# A minibinder for a class-I glutamine amidotransferase

The starting design is a 71-residue minibinder with three strands followed by two helices. Its third strand pairs with a strand of the target, a class-I glutamine amidotransferase from Thiorhodococcus drewsii, while its first helix rests against neighbouring loops and a helix. All structures and outcomes here are computed rather than measured, with binding judged from predicted interfaces.

Target sequence: MAIFPDAALVVEPQQLAQNTNCLVLPGVGHFKAYMTFLAENDWLKFLRDISESQKKLKVLGICAGFHILCAGSEEAPDVRGLGIFNVHVTSLKPNLSVNPALKVPNIGQKKMNSVPQLLDIDHAYFIHSFAAHSIKSSHERQWIDYGTDRLVAAMVRDNFIGMQYHPELSGTQGIKFLKTITQ

Starting design: MVLRSPDGTEWIFRRPDGDEMVLLMQPTDDPEVRLANLRQAIRVLRAAGGEPEIDEEAYRRLVAAVERARR

Folding the sequences together gives this model.
């Protein structure tokens, strides 16, 4: 018995309707398993093709879905990511002798810093043990401080938006943000 | 239209404005992961302005299966 009784199953990209305007890559799962699923069902080719085209389909990566849009992850060192964002995801390794309040996983509502304005959210819920460290990237839009490190909170490239945080768990601001960016 | 996902593969949801949003979820045999994925999908769909139709009995069966697996 299906949980969504009026839905149709879509397994591969060719089954997307022409009026599909937003694709969400949600955030639970291991990096390798996620990449394997995308590869086995032709989604990797599809996502690369839209990154190289003038198509207007929005793609939103949330947490693990953000990581698979990156170049790779220490969670699965032998597996490449999609490379939409030219950053590498690494495990959090705080020096607890110097910063004993830091936690792994990094959990909670955090205030974010931003490059001037595309994303209308400044606090969000984080829960993660891996992150991209901030680099000189034109696609970086938001970051958080984590001890002396600066971690990427969100990146935007063309129609791709990736976020380390969970806007769906970030209260009213997160709900409003999701409504706006999925339009 | 909402994509049915008995194995957790994919979710299509038609928003009130008529456009479609697709949540692309990896499949899993782990009922705890399946329930977590489902709850996240519902939160994202509702935040995006949708009201997903849910088979409440099927949902309750999944919750019960997770609770049995924890014992």
């Amino acid at each position: 018995m299906a949980i969504f009784p009026d839905a149709a199953l879509v397994v591969e990209p060719q089954q997307l309707a022409q009026n599909t305007n937003c694709l969400v890559l949600p955030g639970v799962g291991h990096f390798k398993a996620y990449m394997t699923f995308l590869a086995e069902n032709d989604w990797l080719k599809f996502l690369r093709d839209i990154s190289e085209s003038q198509k207007k389909l929005k793609v939103l990566g949330i947490c693990a879905g953000f990581h698979i849009l990156c170049a790779g992850s220490e969670e699965a060192p032998d597996v490449r990511g999609l490379g939409i964002f030219n950053v590498h995801v690494t495990s959090l390794k705080p020096n607890l002798s110097v910063n004993p309040a830091l936690k792994v996983p990094n959990i909670g509502q955090k205030k974010m810093n931003s490059v001037p304005q595309l994303l209308d959210i400044d606090h969000a819920y984080f829960i993660h043990s891996f992150a991209a460290h901030s680099i000189k990237s034109s696609h970086e839009r938001q970051w958080i401080d984590y001890g002396t490190d600066r971690l990427v909170a969100a990146m935007v490239r063309d129609n791709f938006i990736g976020m380390q945080y969970h806007p769906e768990l970030s209260g009213t601001q997160g709900i409003k943000f999701l409504k706006t960016i999925t339009q | 239209m909402v994509l049915r996902s008995p194995d957790g593969t994919e979710w299509i949801f038609r928003r009130p404005d008529g456009d479609e949003m697709v949540l692309l979820m990896q499949p899993t045999d782990d009922p705890e992961v399946r329930l977590a994925n489902l709850r996240q999908a519902i939160r994202v769909l509702r935040a995006a302005g949708g009201e997903p139709e849910i088979d409440e009995e099927a949902y309750r069966r999944l919750v019960a299966a997770v609770e049995r697996a924890r014992r």

Binder residues 20 to 24 make backbone hydrogen bonds along target residues 19 to 24. Binder Gln26 reaches target Tyr34, and binder Gln40 hydrogen-bonds to target Gly27 and Glu168. Each mutant is built on the current lead, initially this design, and compared with it. Residues are the binder's unless labelled as the target's.

## Thr9→Ser, Met21→Leu, Ile42→Ala

Loop residue Thr9 rests on target Phe37, and Met21 in the third strand lies against target Cys22, Val24 and Thr182. Ile42 in the first helix grazes target Phe4.

This mutant is predicted to be a greatly improved binder and becomes the current lead, carrying all three edits forward. Ser9 and Leu21 keep their predecessors' partners, Ala42 makes no lasting contact, and Ile12 picks up target Leu9 and Val11. The smaller side chains may let the binder settle differently, but no single edit can be credited.

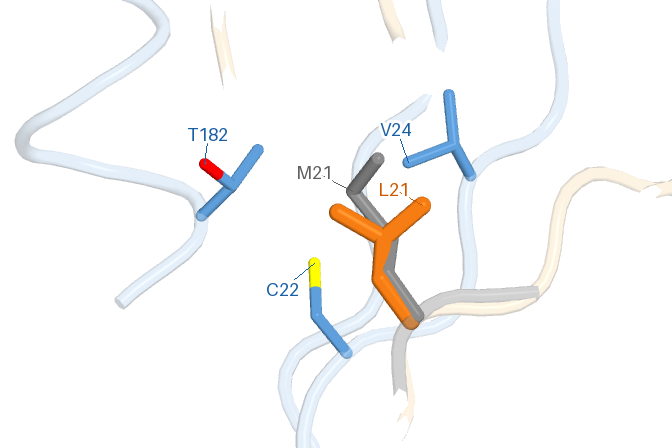
Met21→Leu beside target Cys22, Val24 and Thr182, with the old side chain gray, the new one orange and target residues blue. Throughout, dashed lines are the polar contacts of just the one model drawn; the text follows the consensus of the predictions, so the two can differ.

## Glu20→Ser, Arg34→Gly, Ala48→Leu

Glu20 pairs through its backbone with target Asn19 and Asn21. In the first helix, Arg34 brushes target Met1 and Ala48 brushes target Thr182.

After these edits, the binder is expected to bind far more loosely. Ser20 pairs with target Asn21 and Cys22 instead, Gly34 loses contact, and Leu48 reaches target Leu178, Lys179 and Thr182. Altered strand pairing or a glycine-weakened helix may outweigh that added hydrophobic contact.

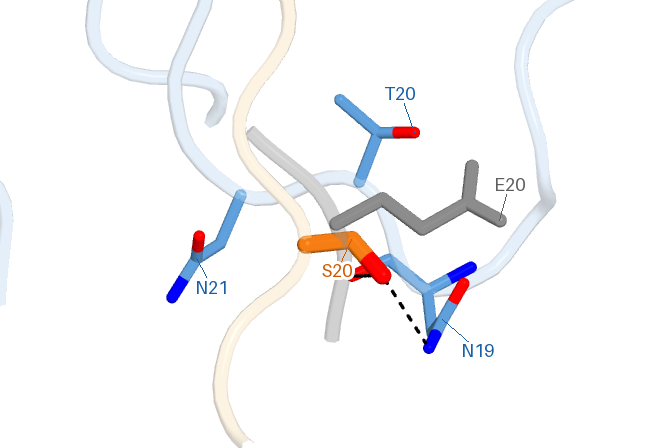
Glu20→Ser with target Asn19, Thr20 and Asn21.

## Leu24→Pro, Ala47→Ile, Tyr59→Gln

Leu24 bonds to the backbone of target Val24 and nestles among target Leu23, Leu25 and Trp43. Ala47 meets target Ile175 and Leu178, while Tyr59 in the second helix has no regular partner.

With these edits in the binder, predicted affinity falls sharply, and no reliable complex emerges. Proline lacks the amide hydrogen used in strand pairing, making Pro24 a plausible cause, though Ile47 could also crowd the target helix.

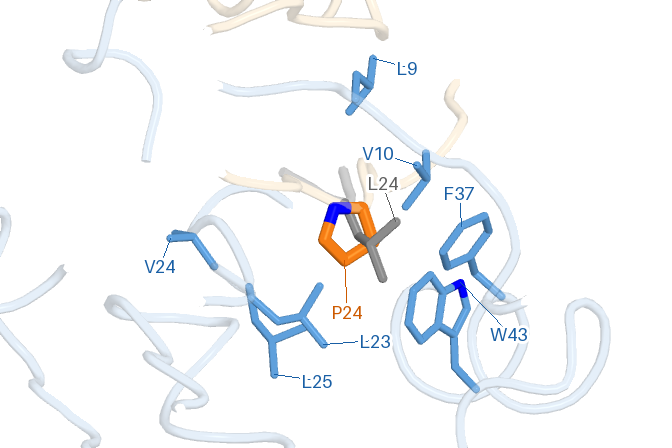
Leu24→Pro with target residues including Leu23, Val24, Leu25 and Trp43.

## Arg14→Ala, Asp19→Leu, Ala48→Gly

Arg14 in the second strand lightly touches target Leu9. Asp19 sits against target Asn21 at the start of the third strand, and Ala48 skims target Thr182.

Following these edits, the binder is predicted to bind much more weakly, and its placement is uncertain. Leucine cannot offer a side-chain hydrogen bond to the target's asparagine, and glycine tends to loosen helices, so either could contribute.

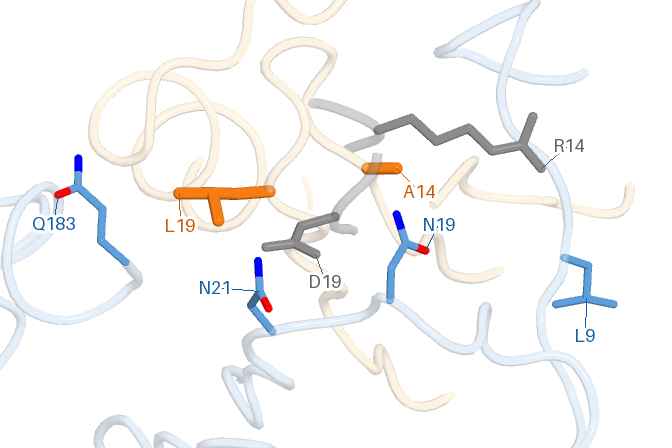
Asp19→Leu and Arg14→Ala with target Leu9, Asn19, Asn21 and Gln183.

## Leu24→Ile, Met25→Tyr, Val33→Tyr

Leu24 fills the hydrophobic patch around target Leu25 and Trp43. Met25, just past the strand, has glancing contact with target Pro26 and Phe37, as does helix residue Val33 with target Val28.

The bottom line is much poorer predicted binding. Ile24 keeps its backbone pairing and adds target Phe37, Tyr25 meets target Leu9, and Tyr33 hydrogen-bonds to target His30. However, the binder shifts, and Ser9 and Glu10 lose contacts. Accommodating two large rings may cost more than they return.

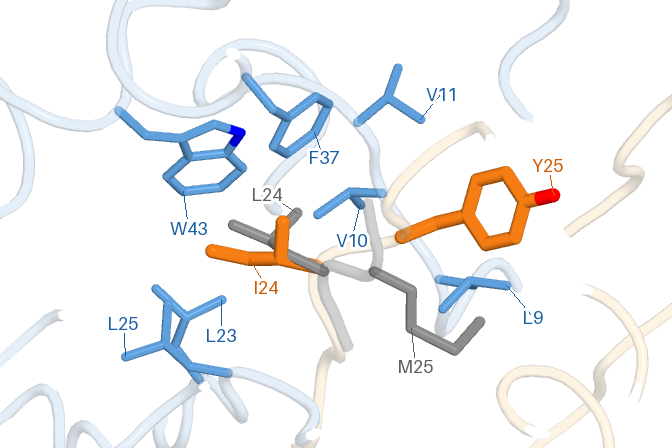
Leu24→Ile and Met25→Tyr with target residues including Leu9, Leu25, Phe37 and Trp43.

## Leu3→Glu, Leu24→Pro, Asp55→Asn

Leu3 in the first strand contacts target Leu9, and loop residue Asp55 contacts target Ile3. Leu24 supplies both strand pairing and hydrophobic contact.

This mutant is modelled as a severely compromised binder with no dependable docking position. Pro24 now gives that result with different accompanying edits, strengthening the inference that it disrupts the paired strand. Glu3 also puts a charge where leucine met leucine.

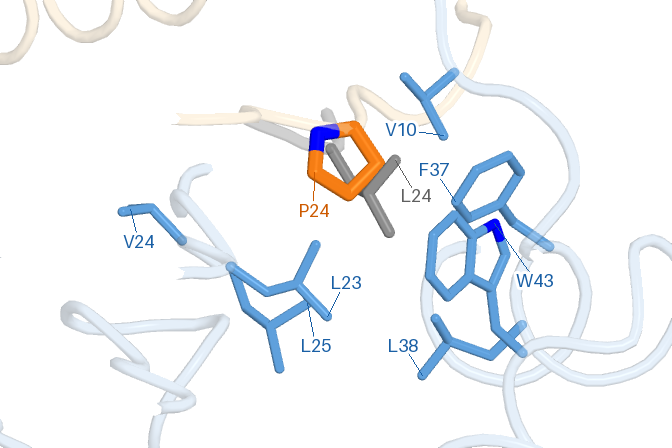
Leu24→Pro with target residues including Val24, Phe37, Leu38 and Trp43.

## Asn37→Ile, Leu38→Val, Ile54→Val

In the first helix, Asn37 grazes target Val28 and Leu38 rests on target Met1. Loop residue Ile54 only brushes target Ile3.

After these edits, the computed complex is far looser. Ile37 sits more fully against target Val28, Val38 loses contact, and Val54 stays marginal. Ile12 also loses target Leu9 and Val11. Adjacent beta-branched residues suit a helix poorly, which may contribute.

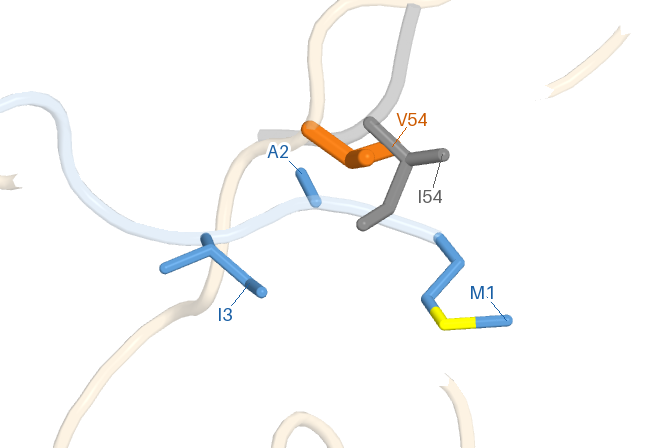
Ile54→Val with target Met1, Ala2 and Ile3.

## Ile12→Phe, Gln26→Leu, Ile54→Leu

Ile12 in the second strand touches target Leu9 and Val11, and Ile54 skims target Ile3. Loop residue Gln26 hydrogen-bonds to the backbone of target Val28 and Tyr34 while lying against target Tyr34 and Phe37.

When these edits go in, predicted affinity drops steeply. The binder moves, Phe12 meets target Val10 instead, and Leu54 loses contact. Leu26 still touches both aromatic residues but makes neither hydrogen bond, suggesting that glutamine's amide helps position this loop.

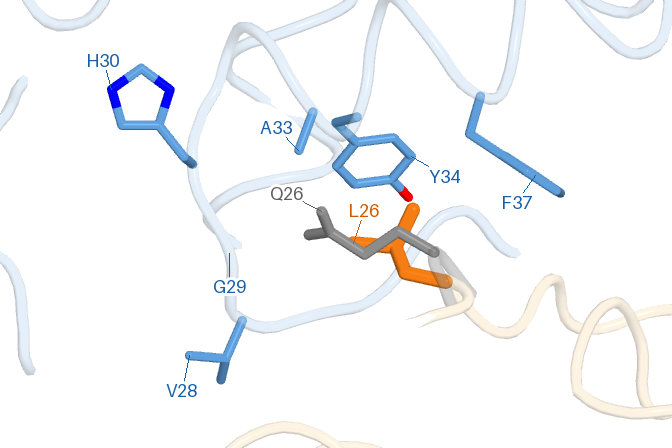
Gln26→Leu with target residues including Val28, Ala33, Tyr34 and Phe37.

## Glu10→Met, Leu21→Met, Glu32→Ala

Glu10 in the second strand touches target Val11 and hydrogen-bonds to its backbone. Leu21 contacts target Cys22, Val24 and Thr182, while helix residue Glu32 has no consistent partner.

Following these edits, the binder is predicted to bind more strongly, and this mutant becomes the current lead with all three retained. Met10 gives up the hydrogen bond but spans target Val11 and Trp43. The restored Met21 keeps the same partners, Ala32 stays clear, and Asp19 regains a hydrogen bond to target Asn21. A flexible nonpolar chain plausibly suits the tryptophan's surroundings better than a carboxylate, although Met10 is not tested alone.

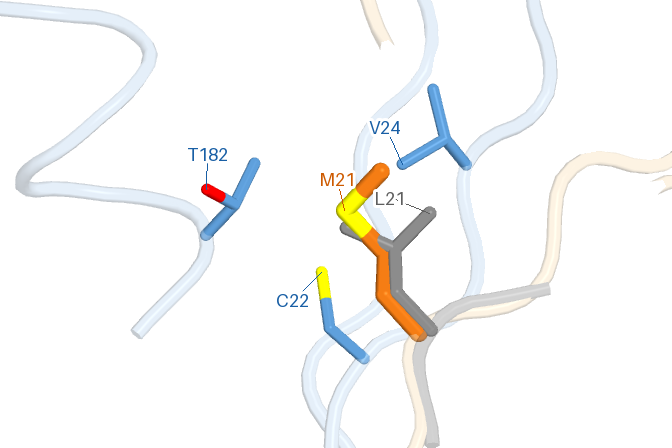
Leu21→Met with target Cys22, Val24 and Thr182.

## Arg14→Leu, Val22→Ser, Gln40→Val

Arg14 has no stable target contact. Val22 pairs with target Cys22 and Val24 and touches target Leu16, Thr20 and Leu23. Gln40 lies by target Pro26 and hydrogen-bonds to target Glu168 and the backbone of target Gly27.

The upshot is far poorer predicted binding, without a trustworthy complex. Serine offers little hydrophobic surface and valine has no side-chain hydrogen-bonding group, so two anchors are probably weakened together.

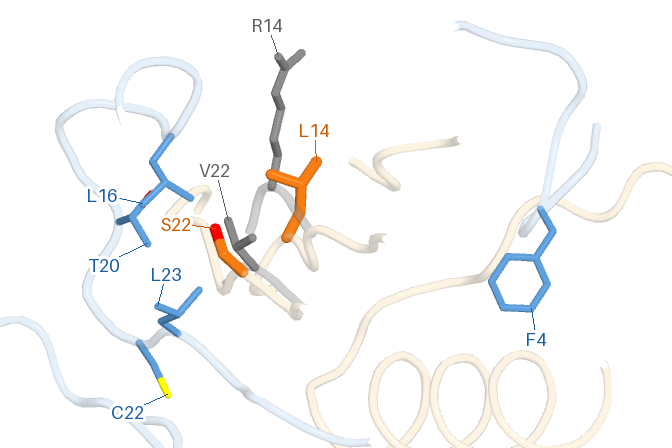
Val22→Ser and Arg14→Leu with target residues including Leu16, Thr20, Cys22 and Leu23.

## Asp19→Arg, Glu20→Leu, Gln26→Glu

Asp19 hydrogen-bonds to target Asn21, and Glu20 pairs with target Asn19 and Asn21 while touching target Thr20. Gln26 lies among target Ala33, Tyr34 and Phe37, bonding to the tyrosine's backbone.

This mutant is predicted to be a badly compromised binder, and its position cannot be resolved. Glu26 cannot donate a side-chain hydrogen bond as glutamine can, a shortcoming shared with Leu26. Losing both acidic residues at the strand's start may also matter.

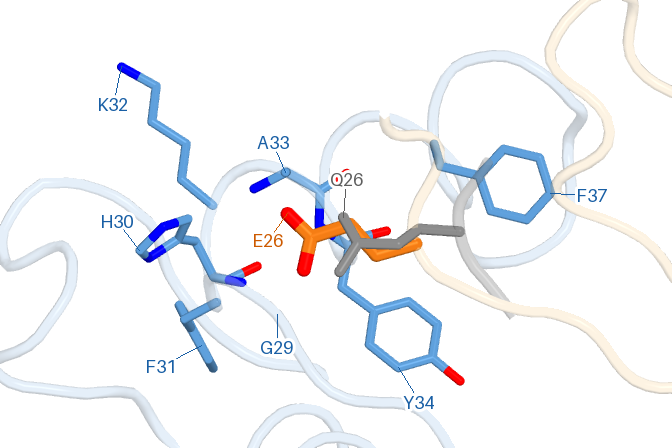
Gln26→Glu, overlaid on the current lead's pose, with target residues including Ala33, Tyr34 and Phe37.

## Ser9→Arg, Arg15→Met, Val22→Ile

Ser9 touches target Phe37, and Arg15 in the second strand hydrogen-bonds to the backbone of target Thr182. Val22 sits mid-strand against target Leu16, Thr20 and Leu23.

After these edits, the binder is expected to bind much more loosely, with no well-defined placement. Methionine cannot replace arginine's hydrogen bond, and Arg9 or Ile22 may be too bulky, but their effects cannot be separated.

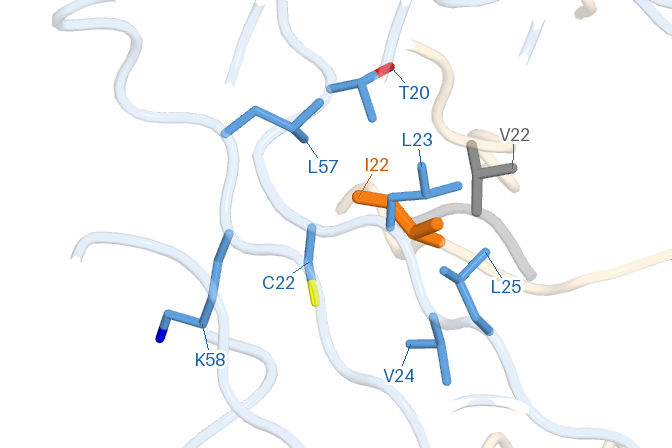
Val22→Ile, overlaid on the current lead's pose, with target residues including Thr20, Cys22, Leu23 and Val24.

## Asp7→Glu, Glu20→Lys, Pro27→Arg

Loop residue Asp7 brushes target Val11, Glu20 pairs with the target backbone beside target Thr20, and Pro27 rests on target Phe37.

With these edits in place, computed affinity falls a long way. Lys20 preserves the pairing and adds contact with target Ala17 and Asn19, while Glu7 and Arg27 hold no partner. Ser9 also leaves target Phe37, so poorer coverage of that ring is one possible explanation.

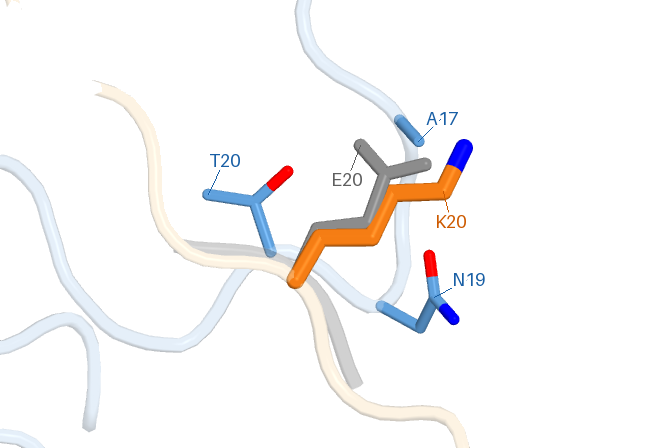
Glu20→Lys with target Ala17, Asn19 and Thr20.

## Met10→Ser, Arg14→Met, Glu20→Lys

Met10 spans target Val11 and Trp43, Arg14 lacks a regular partner, and Glu20 pairs with target Asn19 and Asn21.

Following these edits, predicted binding is much weaker. Ser10 loses both hydrophobic contacts and Met14 gains none. Lys20 keeps the pairing and bonds to the backbone of target Gln18, but neighbouring Gly18 and Asp19 lose their hydrogen bonds. Both the shortened side chain at position 10 and the disturbed strand entrance could be responsible.

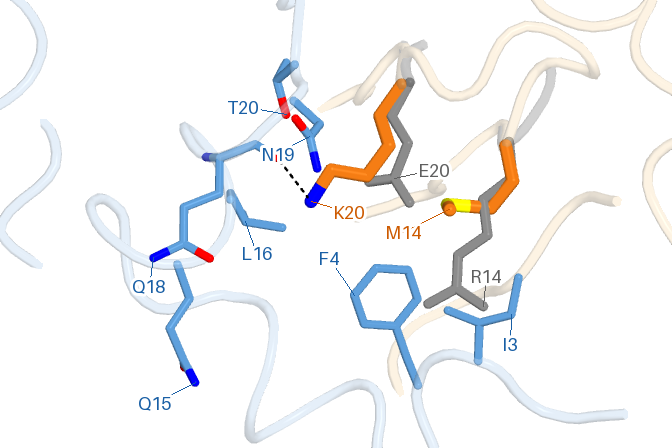
Glu20→Lys and Arg14→Met with target residues including Gln18, Asn19 and Thr20.

## Ser9→Pro, Val44→Phe, Ala48→Gly

Ser9 contacts target Phe37. On the first helix, Val44 meets target Glu168 and Leu178, and Ala48 grazes target Thr182.

The net result is much poorer predicted binding. Pro9 retains its partner, Phe44 additionally reaches target Val24 and Ile62, and Gly48 loses contact. The contacts do not explain so large a drop, though crowding by the ring or a less stable helix might.

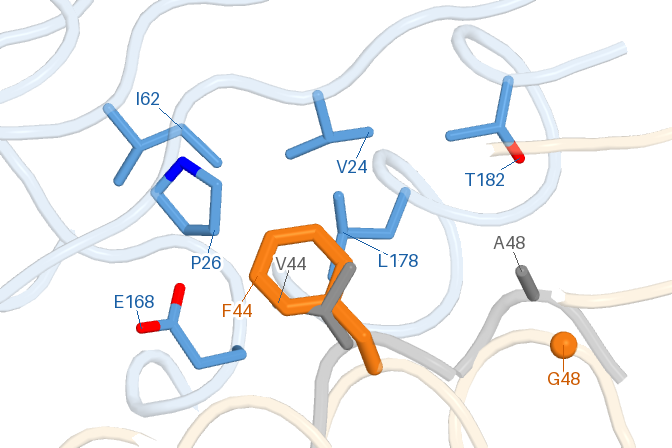
Val44→Phe and Ala48→Gly with target residues including Val24, Ile62, Glu168, Leu178 and Thr182.

## Glu20→Asp, Leu23→Phe, Pro27→Ile

Glu20 touches target Thr20 alongside its backbone pairing. Leu23 in the same strand covers target Val24 and Pro26, and Pro27 leans on target Phe37.

This mutant is predicted to be a heavily compromised binder. Asp20 keeps the pairing but loses target Thr20, Phe23 loses target Pro26, and Ile27 still touches target Phe37. Met21 also parts from target Cys22, suggesting that the strand fits less closely even with charge and hydrophobic character conserved.

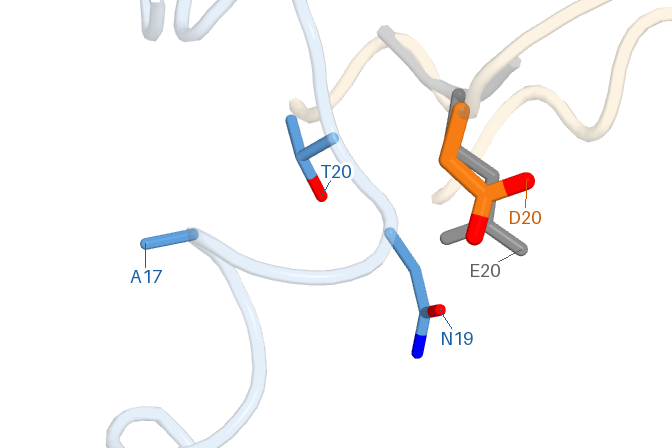
Glu20→Asp with target Ala17, Asn19 and Thr20.

## The resulting design

The best design overall is the Glu10→Met, Leu21→Met, Glu32→Ala mutant. It differs from the start by Thr9→Ser, Glu10→Met, Glu32→Ala and Ile42→Ala, with position 21 back at methionine. It is predicted to bind far better than the start, and its interface is modelled with confidence.

Final sequence: MVLRSPDGSMWIFRRPDGDEMVLLMQPTDDPAVRLANLRQAARVLRAAGGEPEIDEEAYRRLVAAVERARR

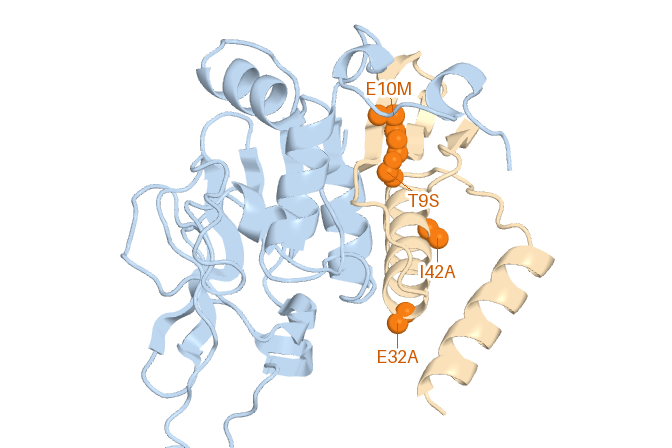
The whole final complex, with the target pale blue, the binder pale orange and side chains that differ from the start as orange spheres.

## What this target wants from a binder

Because edits come in groups, preferences at single positions remain inferences. The predictions favor an unbroken strand paired with target residues 19 to 24, beginning with Asp19 and Glu20 and continuing through hydrophobic Met21 (or Leu21), Val22, Leu23 and Leu24. Around target Trp43 and Phe37, they favor a flexible nonpolar residue at position 10, a small one at 9 and proline at 27.

Polar anchors complete the modelled interface: Gln26 to the backbone of target Tyr34, Gln40 to target Gly27 and Glu168, and Arg15 to the backbone of target Thr182. Compact Val44 and Ala47 appear to suit the surface around target Leu178.

The predictions argue against proline in the paired strand, glycine in the first helix, removing those polar anchors, and adding bulky rings simply to gain contact. Every mutant replacing Glu20 is predicted to bind far worse, even when its backbone pairing survives.